The surface covered by our nanobody was a patch of short strands, flanked by helices and loops, where aromatic and aliphatic side chains lay among histidines and charged residues. It belonged to a saccharopine dehydrogenase NADP binding domain-containing protein from Myroides pelagicus.

Here is the target sequence, possibly just one domain of that protein: MKDNILIIGGYDKVGRIISKHLTAAFAHKVIIAGRNFQKADALASELDHKAIAYSLDISNCTDIALLDKTKLVIMCIDQKDTAFAKLCIQKQVLYLDITANDLFIEQMALLDQEAIDN

And here is the nanobody we started from: QVQLQESGGGLVQPGGSLRLSCAASGSIGSIAYVGWYRQAPGKQREPVAISKDDDLMLYAEPVKGRFTISRDNAQNKVYLQMNSLKPEDTAVYYCWLTVLGEEKASWGQGTQVTVSS

Predicted complex (target, then binder):
């Protein structure tokens, strides 16, 4: 049921590289998401639609059904709060934030433990 | 290879409804994604609704709550129910799918939807 990989900001800089590598390894499981749909769709087309693009604003996310089908979220953009990460925990979604290396490791350990407990 | 044929387009008044149908034929492998894209004049083609299996449906924001994608696996058909249509929904609508292990997506020829008084 949960088998999708959601990459927030997956079309710029490091996110673009991650999207390409994960799509090659996990064809048809990668969703390239963010506020810039055109960039996401351009990357999805570059990858022969083995990934799909989706318009998502994490500050106003209402896509509960998407998270219900998502195994892993990779956050490639800076965030101002932890609201989206908390939603991922509540929905038992693994969460990686690649924008802050030391904080990222600590956050992963905390979120991973919370996902296991739920 | 998979061949896709859309039907159900046409002219409708604002607030009306249309149901698009897409029939898939040929050598159909394991479908990864299936759905609908649209292209309005002078704009880039954009996704409208995408389904993976029968349990994940993604909709573009402008159509959420108005459009519904569904499948009839026995007949190899995909549908797009379009309710509360608006003039900005005017576009050519394309059926689209991808198959596991295939390099390229399959596209239909498109069906015109026109929403006008």
């Amino acid at each position: 049921m949960k088998d999708n990989i959601l990459i927030i900001g997956g079309y710029d800089k490091v996110g673009r590289i991650i999207s390409k590598h994960l799509t090659a390894a996990f064809a048809h499981k990668v969703i390239i998401a963010g506020r810039n749909f055109q960039k996401a769709d351009a990357l999805a087309s570059e990858l022969d639609h083995k990934a799909i693009a989706y318009s998502l604003d994490i500050s106003n996310c209402t896509d509960i059904a998407l998270l219900d089908k998502t195994k892993l979220v990779i956050m490639c953009i800076d965030q101002k709060d932890t609201a989206f990460a908390k939603l991922c925990i509540q929905k038992q979604v693994l969460y990686l934030d690649i924008t802050a290396n030391d904080l990222f490791i600590e956050q992963m350990a905390l979120l991973d433990q919370e996902a296991i407990d739920n | 290879q998979v061949q896709l044929q859309e039907s159900g387009g046409g002219l409708v008044q604002p607030g009306g409804s249309l149901r698009l149908s897409c029939a898939a034929s040929g050598s159909i492998g394991s479908i990864a994604y299936v759905g609908w894209y649209r292209q309005a004049p002078g704009k880039q083609r954009e996704p409208v609704a995408i389904s993976k299996d029968d349990d994940l449906m993604l909709y573009a924001e402008p159509v959420k709550g108005r459009f519904t994608i569904s499948r009839d696996n026995a007949q190899n058909k995909v549908y797009l129910q379009m309710n509360s249509l608006k003039p900005e929904d005017t576009a050519v609508y394309y059926c689209w799918l991808t198959v596991l292990g295939e390099e390229k997506a399959s596209w239909g020829q498109g069906t015109q939807v026109t929403v006008s008084s």

Residues are numbered sequentially along each chain, without an antibody numbering scheme. Every structure came from a prediction, and the effect of each mutation was inferred from the computed interface, so nothing was measured.

At the start, the binder's CDR1 lay against target H28 and I52. Its CDR2 reached across to target Y54, L66 and K69, while CDR3 met target H28 and H49. Each mutant of the binder was built on the best design so far, which I'll call the reference, and compared with it.

We began in CDR3 with L100→D, which was predicted to be tolerated. The leucine had rested against target H28, whereas the shorter aspartate only grazed it. That nonpolar contact apparently contributed little, and the starting design remained the reference.

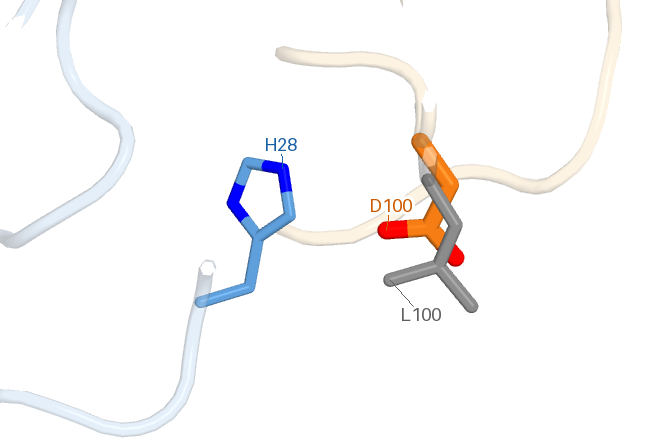
L100→D beside target H28, with the old side chain in gray, the new one in orange and the target in blue. The close-ups each come from a single predicted structure, whose polar contacts are dashed; the text counts only contacts that most of the models share.

Further along CDR3, E103→L gave a far poorer predicted binder. The glutamate had sat near target D48, so you might have expected relief from separating like charges. Yet the leucine mutant could not be placed reliably on the target. The contacts didn't explain this, and E103 stayed.

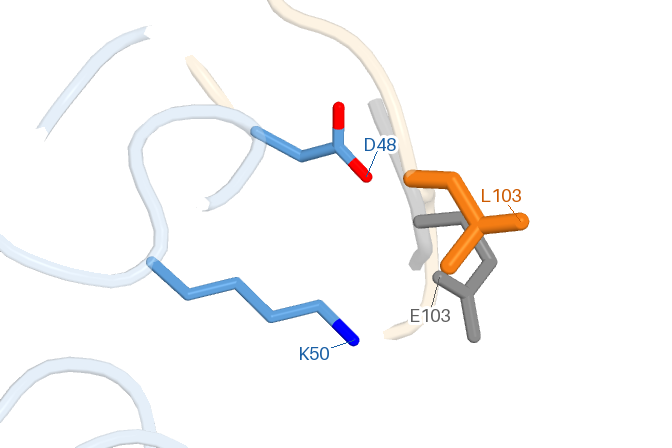
E103→L, shown with target D48 and K50.

Next came Y33→N/L58→R, in CDR1 and CDR2, and this pair was predicted to improve binding greatly. Binder L58 had simply leaned on target Y54. The arginine lay along target F37, Y54 and S55, hydrogen-bonded to Y54 and the S55 backbone, and formed a salt bridge with D63. Its long stem and charged tip seemed well suited to aromatic rings beside an acid.

Meanwhile, binder N33 kept the tyrosine's contact with target I52, but hydrogen-bonded to the backbone of H49 instead of H28. Binder Y37 gained contacts with target D41 and H49, although binder K52 lost its bond to target N4, and binder K64 let go of target Y54 and D63. The mutations arrived together, so I can't divide the credit. Both entered the new reference.

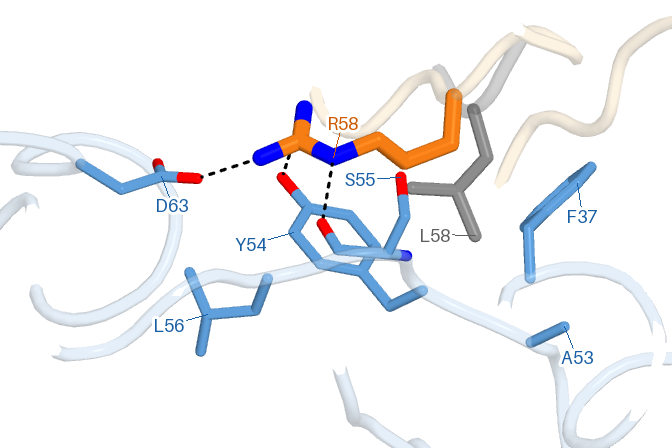
L58→R among target F37, Y54, S55 and D63, with the old binder laid onto the new pose.

With K52→H/G101→D, predicted binding was essentially unchanged. In CDR2, the histidine preserved the lysine's contact with target I52 and traded a hydrogen bond to the target's H28 backbone for one to N4, perhaps an even exchange. Position 101, in CDR3, had no lasting contact either way. Neither mutation was kept.

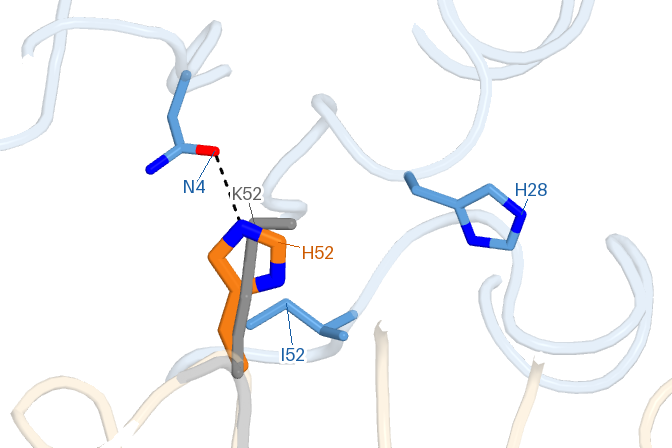
K52→H with target N4, H28 and I52.

The CDR2 pair K52→P/D53→S was predicted to be severely damaging. Proline still touched target I52 but lost N4 and the H28 backbone, and binder R58 slipped off target F37. Position 53 only brushed target K69 before and after. Proline offers no side-chain hydrogen bond and may have distorted the loop, though the serine could share the blame. The reference stood.

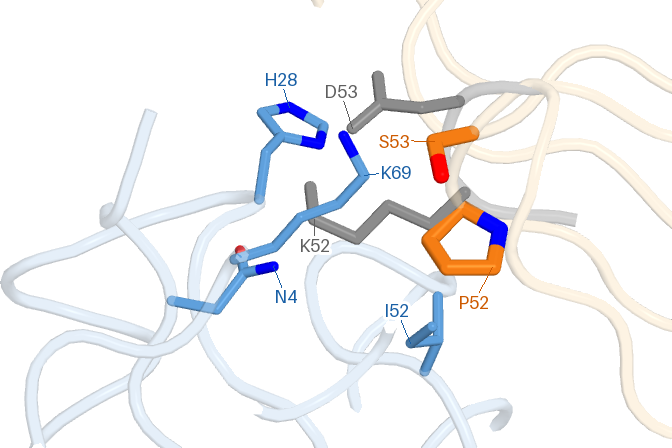
K52→P/D53→S with target N4, H28, I52 and K69.

Back in CDR3, A105→P made neither a better nor a poorer predicted binder. The alanine had hardly reached target D48 and H49. Proline settled against D48, as did the neighbouring binder residue K104, but this extra contact brought no evident benefit, and the alanine was retained.

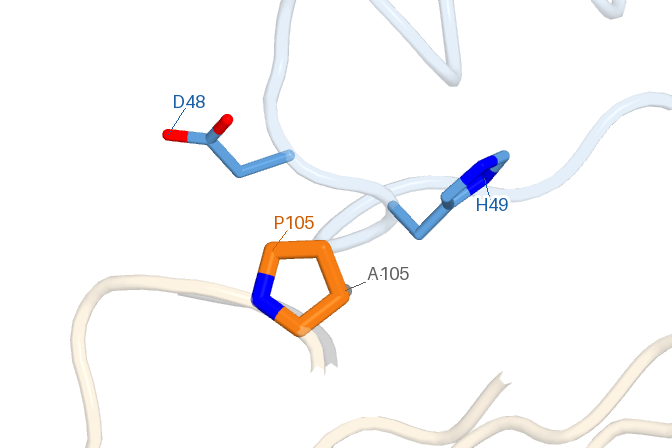
A105→P next to target D48 and H49.

In the same loop, E102→S was predicted to be neutral. The glutamate had skimmed target K50, and the serine was just as loosely associated with target H28 and K50. The opposite charges had probably never formed an important pair. The mutation was not carried forward.

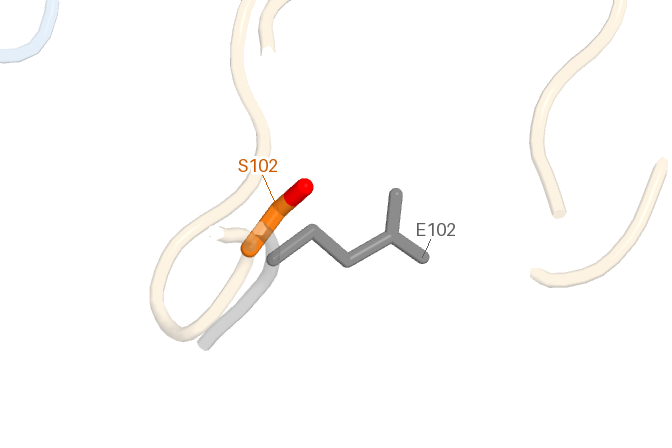
E102→S, with no target residue close enough to be drawn.

Then K52→H appeared on its own, and the prediction was that it would be tolerated. Again it held on to target I52 and hydrogen-bonded to target N4 in place of the H28 backbone. This suggested that G101→D had been masking nothing, and that either polar side chain could serve here. The reference kept its lysine.

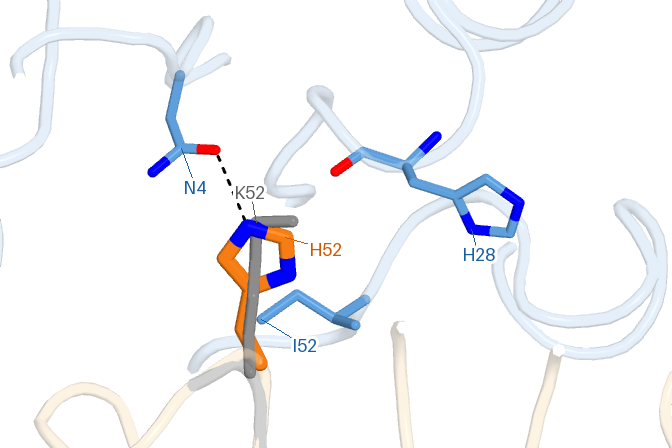
The single mutation K52→H, near target N4, H28 and I52.

The mutant I28→V/R58→F was a poorer predicted binder. Binder position 28, in CDR1, made no consistent contact with either side chain. The phenylalanine found hydrophobic company in target I31, I52, Y54 and L66, but gave up the arginine's hydrogen bonds and its salt bridge to target D63. Those losses were the likelier cause, although the valine was not tested separately. Both mutations were dropped.

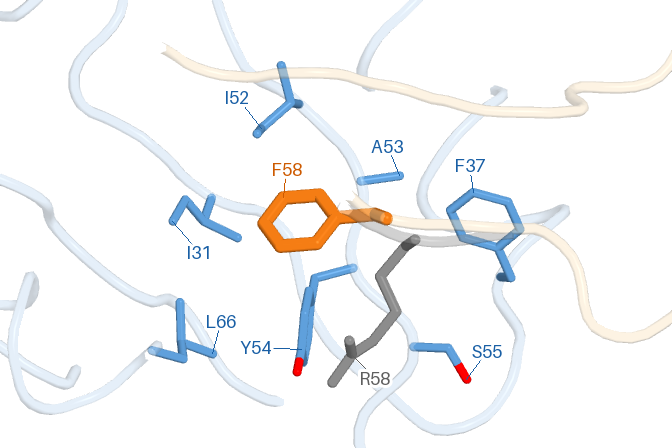
R58→F among target I31, F37, I52, Y54, S55 and L66.

T98→S, in CDR3, was predicted to impair binding sharply. The threonine had hydrogen-bonded to target H28 while nestling against target H49, and with serine no dependable binding arrangement emerged. Serine keeps the hydroxyl and lacks only a methyl group, so that methyl may have both filled space and oriented the hydrogen bond. Threonine stayed.

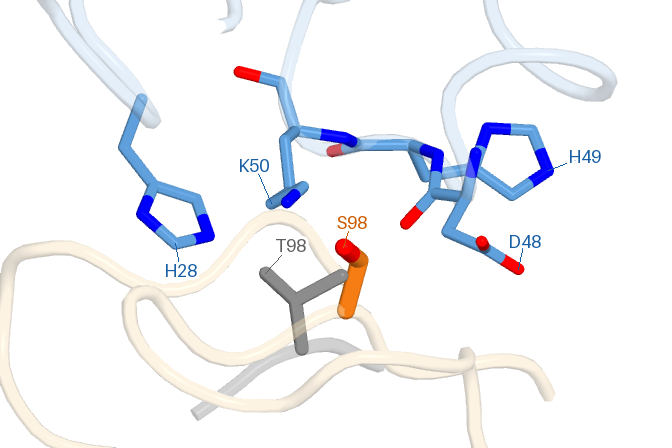
T98→S laid onto the reference pose, with target H28, D48, H49 and K50.

In CDR1, A32→K left predicted binding about where it was. Lysine lay against target H28, just as alanine had. Binder L100 lost its contact with that histidine, while binder K52 gained a hydrogen bond to target N4. There seemed to be room for a longer side chain but no reward, and the reference was unchanged.

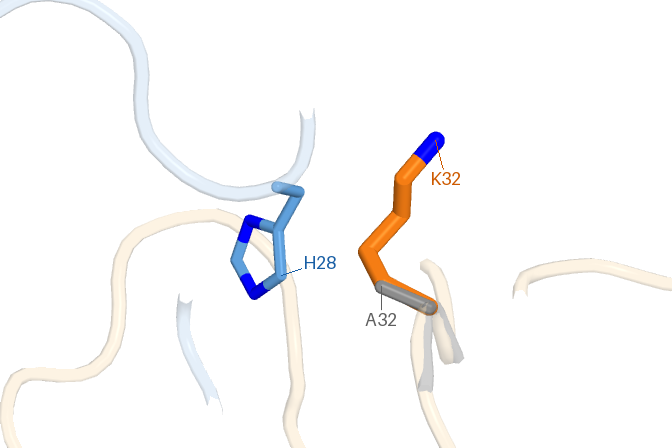
A32→K beside target H28.

I50→V, in CDR2, was predicted to be advantageous. Isoleucine had touched target F37, I52 and A53, whereas valine touched only F37, so added contact can't explain the gain. Perhaps the smaller branched side chain let its neighbours sit more comfortably against the target's strand. This mutant became the reference.

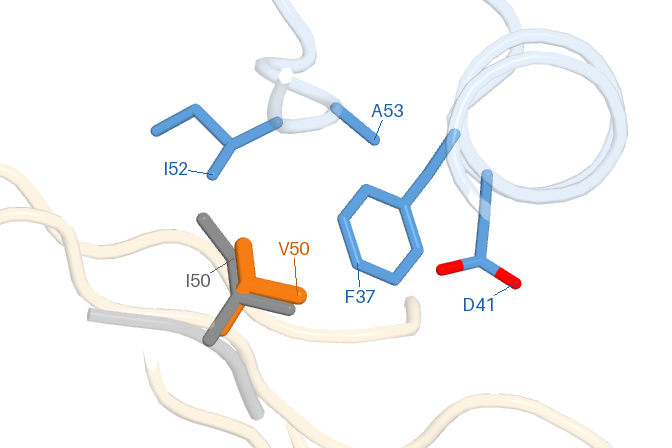
I50→V with target F37, D41, I52 and A53.

On that background, D53→P produced a much poorer predicted binder. In the current reference, the aspartate formed a salt bridge with target K69, and with proline the nanobody's placement became uncertain. Losing the charge, constraining the CDR2 backbone, or both could have been responsible. The aspartate remained.

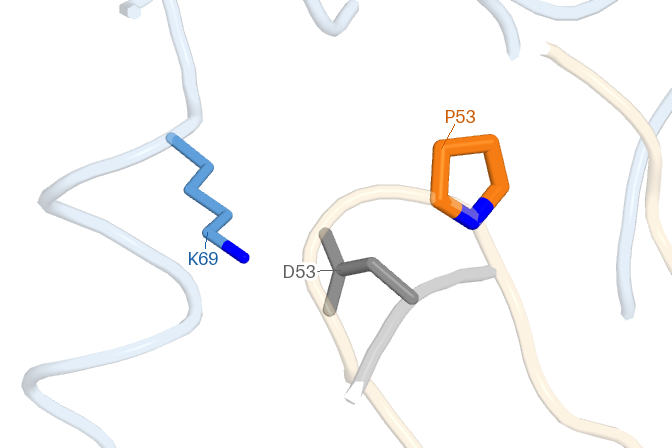
D53→P laid onto the reference pose, near target K69.

For R58→L/K104→R, the prediction was heavily impaired binding. Leucine made nonpolar contacts with target I31, I52 and Y54, but could not reproduce the arginine's polar bonds. Binder V50 also left target F37, binder Y37 lost its hydrogen bond to target H49, and binder D55 lost its salt bridge to target K69. New bonds from binder D54 to target N4 and K69 evidently did not compensate. Position 104 stayed at the fringe of target D48, so I suspect position 58, though the pair didn't isolate it. Neither mutation was adopted.

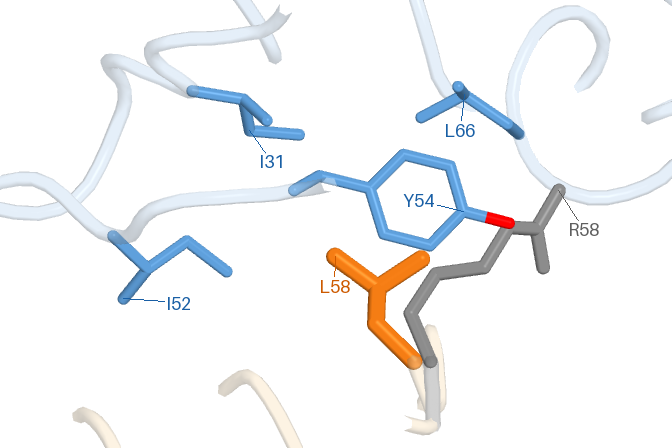
R58→L with target I31, I52, Y54 and L66, the old binder laid onto the new pose.

E103→M was predicted to be very damaging. The glutamate had made only glancing contact with target D48 and K50, yet methionine, like leucine earlier, left no convincing complex. Direct contacts again offered little explanation. Possibly CDR3 needed a charged or polar residue here to hold its shape, and the reference kept one.

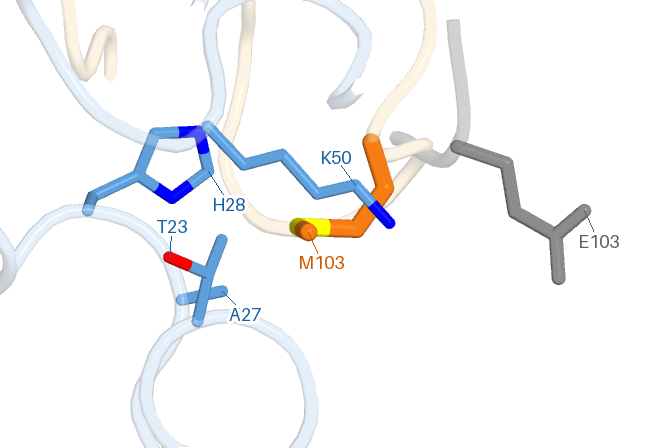
E103→M laid onto the reference pose, with target T23, A27, H28 and K50.

L56→I, in CDR2, gave a comparable predicted binder. Isoleucine preserved the leucine's contacts with target Y54, L66 and K69 but lost A65, and binder R58 no longer rested on target S55. Either aliphatic shape appeared adequate for this patch, and leucine was retained.

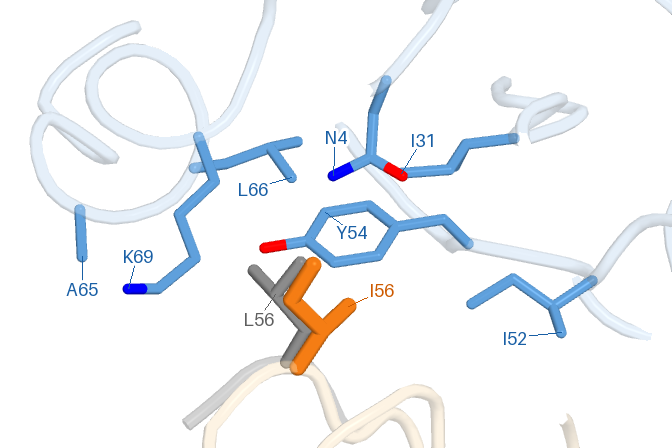
L56→I among target Y54, A65, L66 and K69.

The best design overall therefore carried Y33→N/I50→V/L58→R. It was a far better predicted binder than the starting nanobody, and its interface was modelled with confidence.

Here is its sequence: QVQLQESGGGLVQPGGSLRLSCAASGSIGSIANVGWYRQAPGKQREPVAVSKDDDLMRYAEPVKGRFTISRDNAQNKVYLQMNSLKPEDTAVYYCWLTVLGEEKASWGQGTQVTVSS

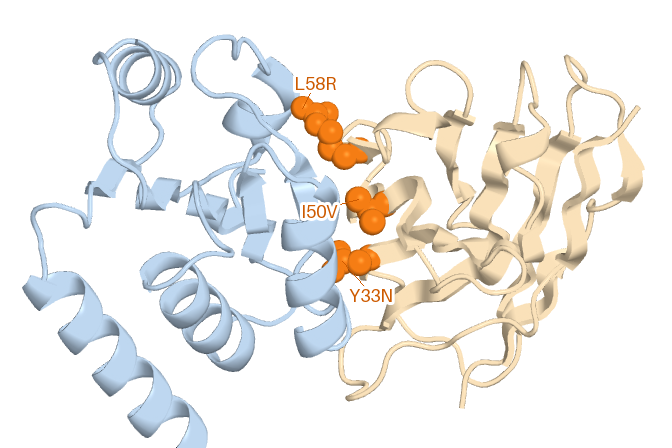
The whole final complex, with the target in pale blue, the binder in pale orange and the side chains of Y33→N/I50→V/L58→R as orange spheres.

So what did this target want from a binder? The predictions favored arginine at binder position 58, lying along target F37 and Y54 and bonding to Y54, S55 and D63, together with asparagine at binder position 33, facing the target's H49 backbone. They preferred valine to isoleucine at position 50, beside target F37, and threonine to serine at position 98, between target H28 and H49. In the best model, binder D53 and D55 paired with target K69, and framework Y37 bonded to target D41 and H49, though D55 and Y37 were never varied.

There was some freedom elsewhere in the binder: lysine or histidine served at 52, leucine or isoleucine at 56, and the mutations tried at 32, 100, 101, 102 and 105 made little difference. The predictions argued against hydrophobic replacements for E103 and against proline at 53. With the caution that paired mutations require, they also disfavored proline at 52 and a purely hydrophobic side chain at 58.